A binder for this site must cover greasy methionine, tryptophan and isoleucine side chains while satisfying the glutamates around them and the backbone of an exposed strand. The target is a DUF4177 domain-containing protein from Roseobacteraceae, possibly a single domain of it, and the binder is a 94-residue miniprotein.

Target sequence: MKMFEHEVLTFDVGSRKGAAEMENTLREWGAMGWEVVSAVPHNAKPQGFLVFMKRETIKGHDASEEAA

Starting binder: GIRIFRTLSGNIIAFASVPLSNGVRVNIEIYRRGGEQYVRLFIIDSDEPEPTIINAPLREFLDDSVTSDDPIIQAAIREARRTVREIVRELRRQ

Predicted complex (target, then binder):
Amino acid sequence: MKMFEHEVLTFDVGSRKGAAEMENTLREWGAMGWEVVSAVPHNAKPQGFLVFMKRETIKGHDASEEAA
Amino acid sequence: GIRIFRTLSGNIIAFASVPLSNGVRVNIEIYRRGGEQYVRLFIIDSDEPEPTIINAPLREFLDDSVTSDDPIIQAAIREARRTVREIVRELRRQ
């Protein structure tokens, strides 16, 4: 049975710089095994997003220790 | 670059991505679990099919107890430790 971790990222994309930073961050998180589940507008910031991420639990020492 | 980017839960409190030479990159994740802080490294070498993953409590990572006999991995650990020290200083400033 596969187990997943979940995290929620907040991005401010009201500028070209902010949008580029979001793209680069998602790329870097992807390299750490995170997938985007969904993205929704975030009312606390104009032109912001909540991005829901999941990652399969990393096997070995970390996954065992965290599950216990 | 170093980014202090706390997730909404607060469980991941920082990450960084640091290029090394020869197509090697180390991605660093600092997270909290059970009241303790941990560092996870993803050492990405273009010559390897999968990243090397190293995980340790933050305190143990910051002292010299985390090492490797592989020079590429050891270089990545050394660079990651320097970056993590910078992250910790920045977190304390906030």

All structures and outcomes here are computed predictions, not assay results. Each mutant is built on and compared with the template, the best design so far, which changes only where stated. Residues belong to the binder unless marked as the target's.

Problem: N11 only grazes target E7. What does N11R do?

Solution: It is predicted to be tolerated, ranking about level. R11 forms salt bridges with target E5 and E7, while R33 leaves target E66. Exposed ion pairs may barely repay the cost of shedding water.

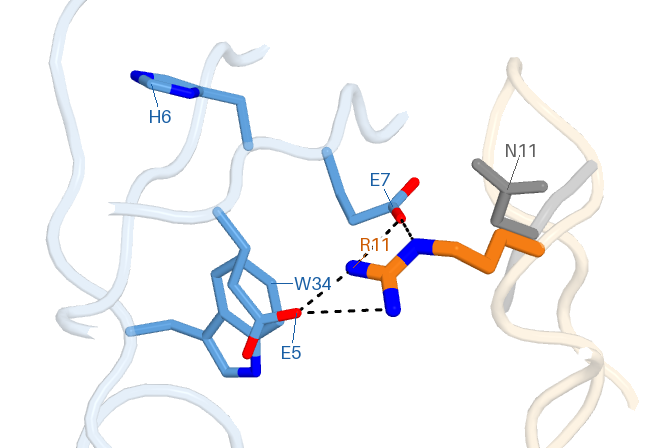
N11R near target E5, E7 and W34, with the old side chain gray, the new one orange and target residues blue. Dashes in these pictures mark polar contacts in a single prediction; the description keeps to bonds found in a majority of the models.

Problem: R40 lies against target I58, near target R55, and pairs with target D62; F42 covers target M32 and I58. How do R40K and F42H fare together?

Solution: The mutant ranks far lower, with no reliable placement on the target. Losing a hydrophobic ring may matter, but the two effects cannot be separated.

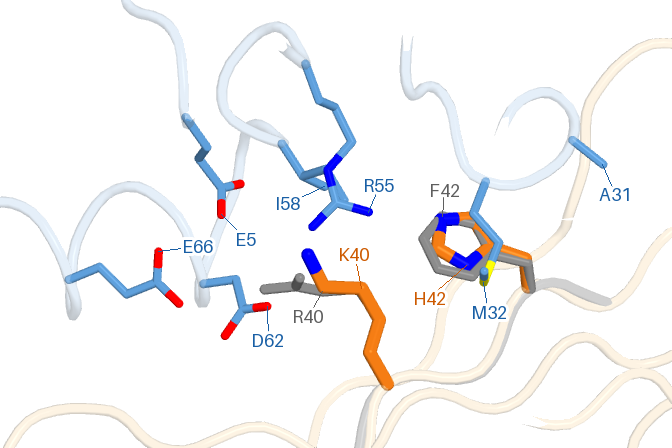
R40K and F42H, overlaid on the template's pose, near target M32, R55, I58 and D62.

Problem: F5 rests on target L9 and F11, and F42 on target M32 and I58. What follows from F5Y with F42L?

Solution: The pair underperforms in silico. The binder shifts, Y5 meets target T25 and W29, and L42 finds no lasting partner. Leucine may be too short, though the tyrosine could also contribute.

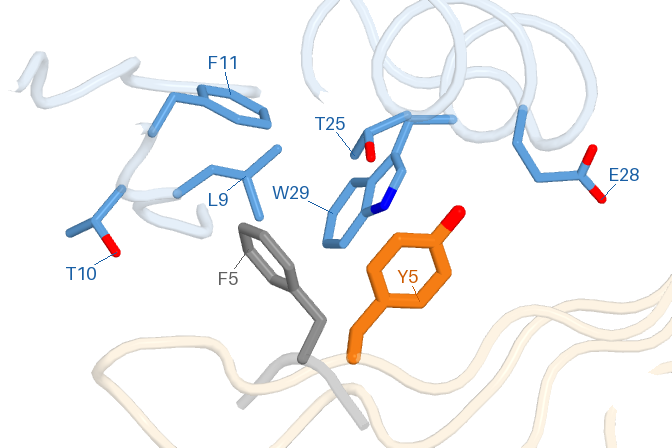
F5Y among target L9, F11, T25 and W29.

Problem: What if the same F5, on target L9 and F11, undergoes F5Q alone?

Solution: This substitution is predicted to be advantageous and enters the template. Q5 hydrogen-bonds to the backbone of target T10, suggesting that an amide suits this strand edge better than a nonpolar ring.

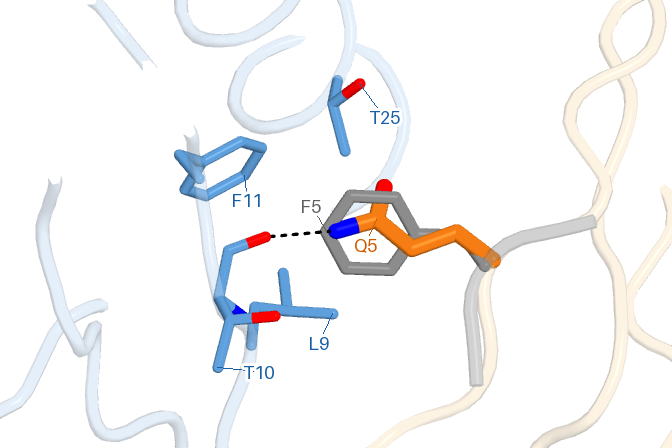
F5Q beside target L9, T10 and F11.

Problem: F15 leans on the target's helix at T25 and W29. How does F15N compare?

Solution: It ranks about the same. N15 hydrogen-bonds to target E28 and W29 and touches target M32, while R3 pairs with target E21. These gains plausibly offset the missing ring.

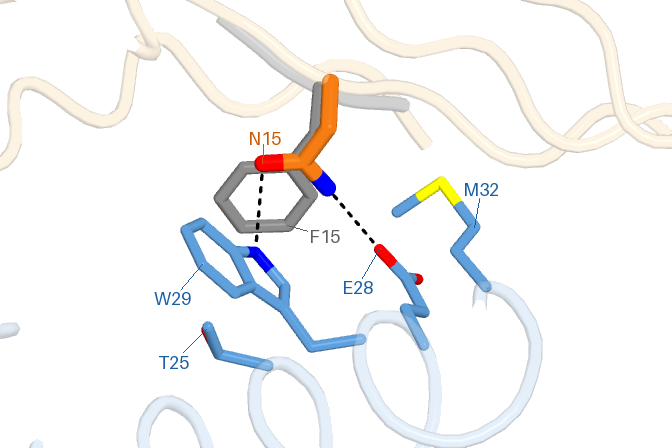
F15N with target T25, E28, W29 and M32.

Problem: Loop residue S9 hydrogen-bonds to target E7, and I53 touches target I58. What comes of S9Y with I53V?

Solution: They are predicted to be severely damaging, and no dependable pose emerges. Tyrosine may not fit where serine does, but neither substitution is isolated.

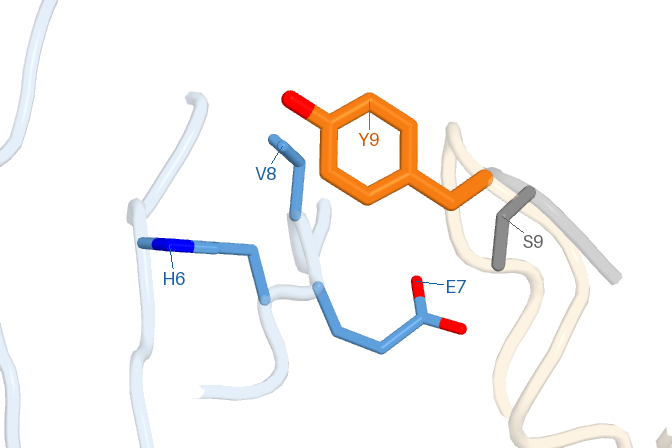
S9Y beside target H6, E7 and V8.

Problem: Q5 bonds to the backbone of target T10, and F42 covers target M32 and I58. Where does Q5H with F42M rank?

Solution: It ranks lower. In a shifted pose, H5 hydrogen-bonds to target W29 and M42 only brushes target I58. Either the lost backbone bond or the thinner hydrophobic cover could be responsible.

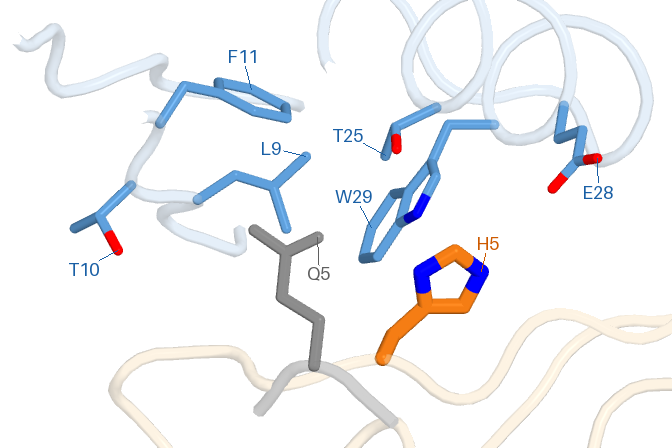
Q5H near target T10, T25 and W29.

Problem: In this template R33 touches target H61 and pairs with target D62, while F42 sits on target M32 and I58. What do R33T and F42L do?

Solution: The mutant underperforms badly in silico and cannot be placed with confidence. Shortening both side chains may remove two supports at once.

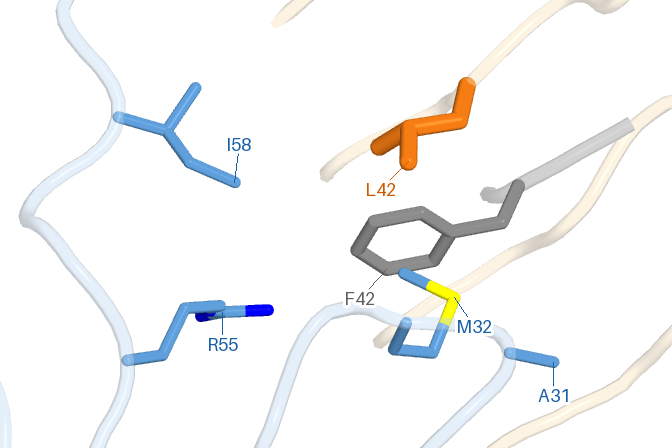
F42L near target M32, R55 and I58.

Problem: R40 and F42, neighbours on the fourth strand, both contact target I58. How does R40W with F42L fare?

Solution: It ranks far lower, leaving the pose uncertain. Every mutant lacking F42 so far has dropped, which implicates that ring, although each carries a second substitution.

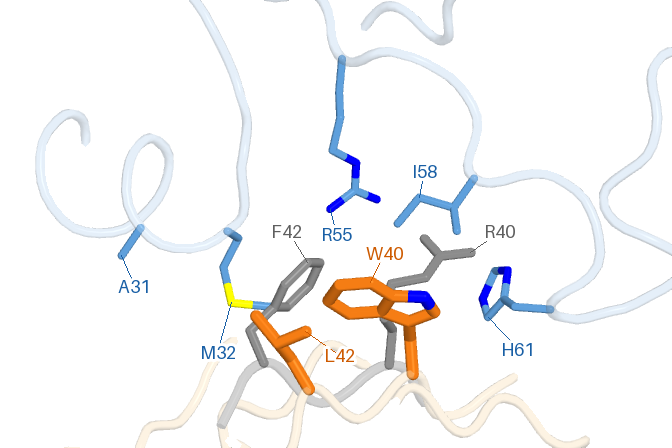
R40W and F42L with target M32, R55, I58 and H61.

Problem: T7 hydrogen-bonds to target E7 and lies against target W29; helical E60 has no regular partner on the target. What results from T7A with E60F?

Solution: The combination is predicted to be highly damaging. A7 still touches target E7, but neither it nor S9 hydrogen-bonds there, and F60 makes no lasting contact. The missing hydroxyl is a plausible cause, though F60 could disturb the binder itself.

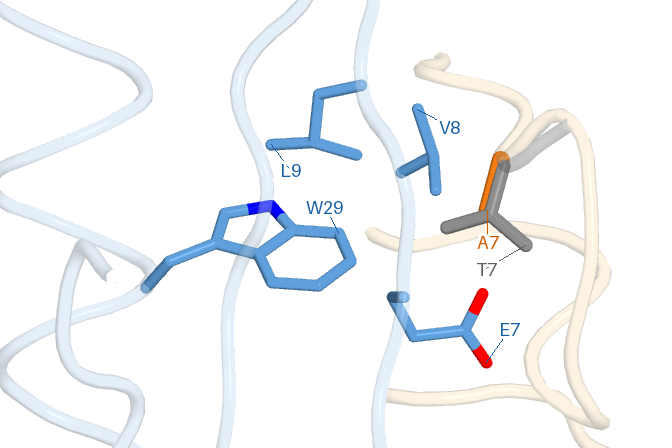
T7A beside target E7, L9 and W29.

Problem: Neither I13, on the second strand, nor loop residue D69 consistently touches the target. What happens with I13H and D69H?

Solution: The mutant outperforms the template in silico and replaces it. The binder repositions, with H13 hydrogen-bonding to target E7 and nestling against target W29 and W34. Q5 moves its bond from target T10 to target T25, and S9 releases target E7. A polar ring seems suited to an acid flanked by tryptophans; H69 remains unengaged.

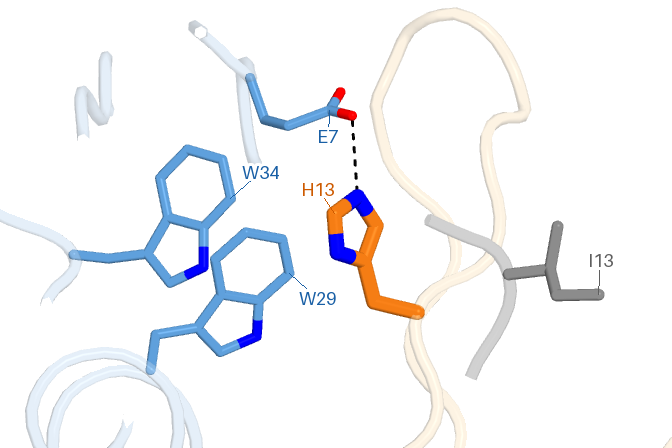
I13H with target E7, W29 and W34.

Problem: P51 sits in a loop without persistent target contact. What is the effect of P51R?

Solution: It ranks lower. R51 finds no partner either, yet the pose moves, separating T7 and F15 from target W29. Proline's rigidity may help position the binding strands.

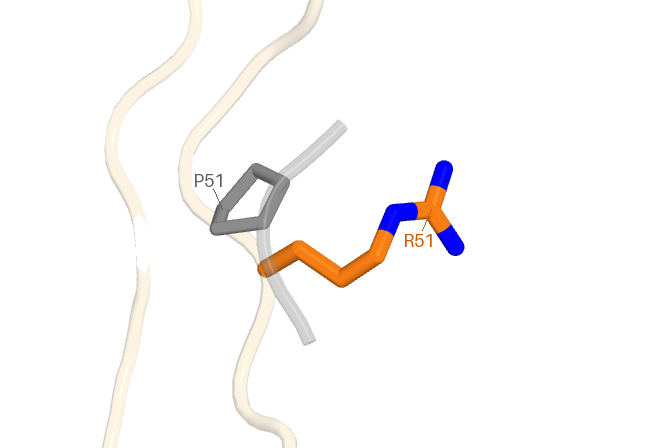
P51R, with the template overlaid on the mutant's pose and no target residue close enough to draw.

Problem: L41 skims target M32, and I53 rests on target I58. How do L41F and I53V compare?

Solution: They are predicted to be tolerated, with no clear gain. F41 makes no stable contact and V53 still reaches target I58. Valine apparently suffices, casting suspicion on S9Y in the earlier pairing, albeit on another template.

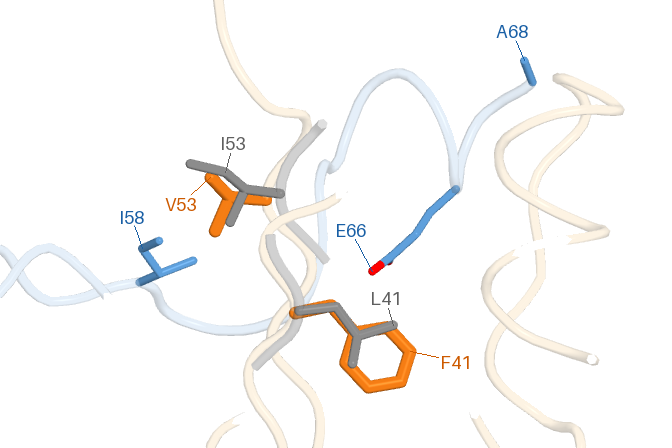
I53V and L41F with target I58, E66 and A68.

Problem: N11 now hydrogen-bonds to target E7, and F15 lies on target W29 and M32. What about N11Q with F15L?

Solution: This mutant ranks far lower. L15 keeps both partners, but Q11 disengages, the pose shifts, T7 loses its bond to target E7 and H13 leaves target W34. Disruption of that network may explain the drop, though both positions accepted other substitutions on earlier templates.

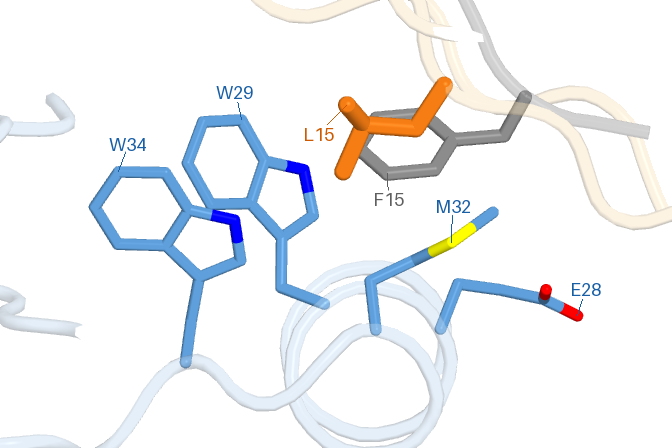
F15L near target W29, M32 and W34.

Problem: Q5 contacts target T25 and W29, while L8 pairs backbones with target V8 and touches target T10 and L50. What do Q5K and L8I change?

Solution: The ranking barely moves. K5 adds contacts with target L9, F11 and the T10 backbone. I8 retains the pairing but leaves target L50, and T7 loses its bond to target E7, so gains and losses may cancel.

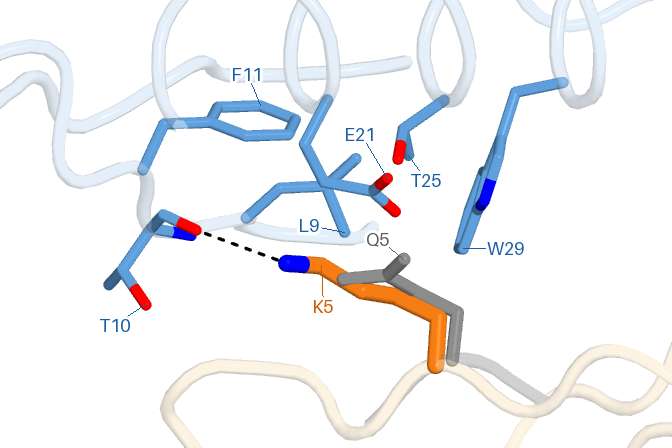
Q5K among target L9, T10, F11, T25 and W29.

Problem: H13 contacts target E7, W29 and W34. How does H13T fare?

Solution: It is predicted to be damaging. T13 holds none of these partners, and the binder slips back toward its earlier contacts. This single substitution supports a real role for histidine, probably through its reach and polar ring.

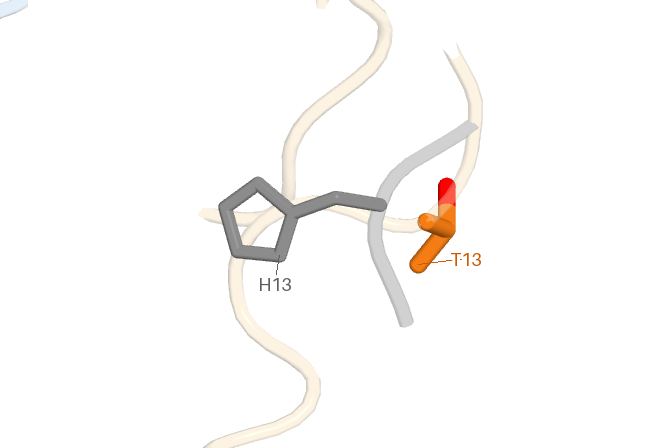
H13T, with the template overlaid on the mutant's pose and no target residue close enough to draw.

Problem: Y31 lightly brushes target E5 and R55; R40 pairs with target E5 and lies against target M32, R55 and I58. What follows from Y31F with R40L?

Solution: The mutant ranks higher and becomes the template. F31 stays peripheral, L40 joins F42 on target M32 and I58, and N55 gains hydrogen bonds to the target's backbone at I58 and H61. Leucine plausibly preserves packing while removing repulsion from target R55, though Y31F may share the credit.

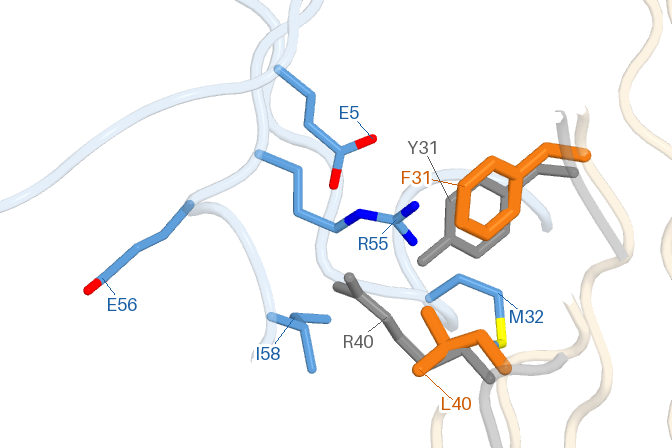
R40L and Y31F near target E5, M32, R55 and I58.

Problem: Strand residue E36 and helical R82 have no sustained target contact. What do the charge reversals E36R and R82E do?

Solution: They are predicted to be tolerated, and the template stands. Neither new side chain engages the target, which probably explains the level ranking.

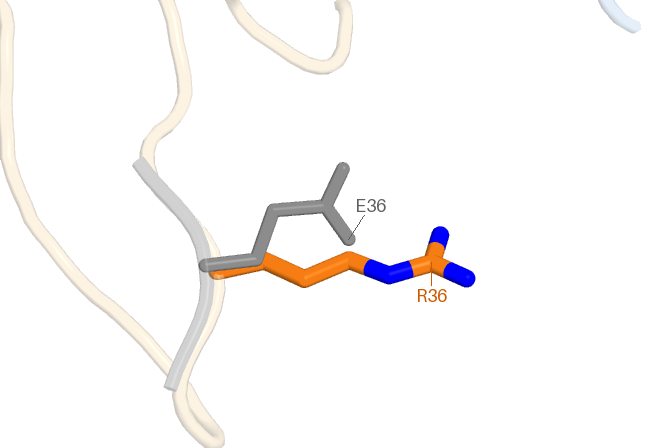
E36R, with no target residue close enough to draw.

The best design overall carries F5Q, I13H, Y31F, R40L and D69H. It ranks far higher than the start, and its interface is predicted with confidence.

Final binder: GIRIQRTLSGNIHAFASVPLSNGVRVNIEIFRRGGEQYVLLFIIDSDEPEPTIINAPLREFLDDSVTSHDPIIQAAIREARRTVREIVRELRRQ

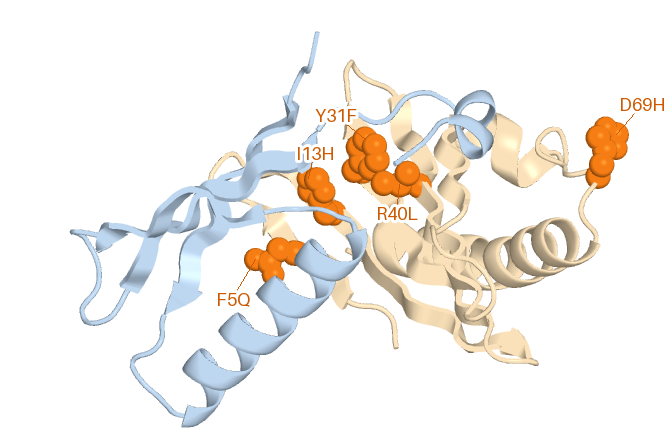
The final complex, with the target pale blue, the binder pale orange and side chains that differ from the start as orange spheres.

The predictions favor a binder that pairs backbones with target V8 through L8 and surrounds target E7 with hydrogen bonds from T7, N11 and H13, whose ring also meets target W29 and W34. Along the target's helix, they prefer glutamine to the original phenylalanine at position 5, with F15 covering target W29 and M32. Target M32 and I58 are best served by hydrophobic L40 and aromatic F42, while N55 bonds to the target's adjoining loop. Complementary charges complete the modelled interface: R3 with target E21 and E28, E29 with target R55, and R33 with target E5.

The predictions argue most directly against H13T and P51R. From paired substitutions, and so less firmly, they also disfavor replacing F42, removing the T7 hydroxyl, placing a bulky ring at position 9, and combining N11Q with F15L.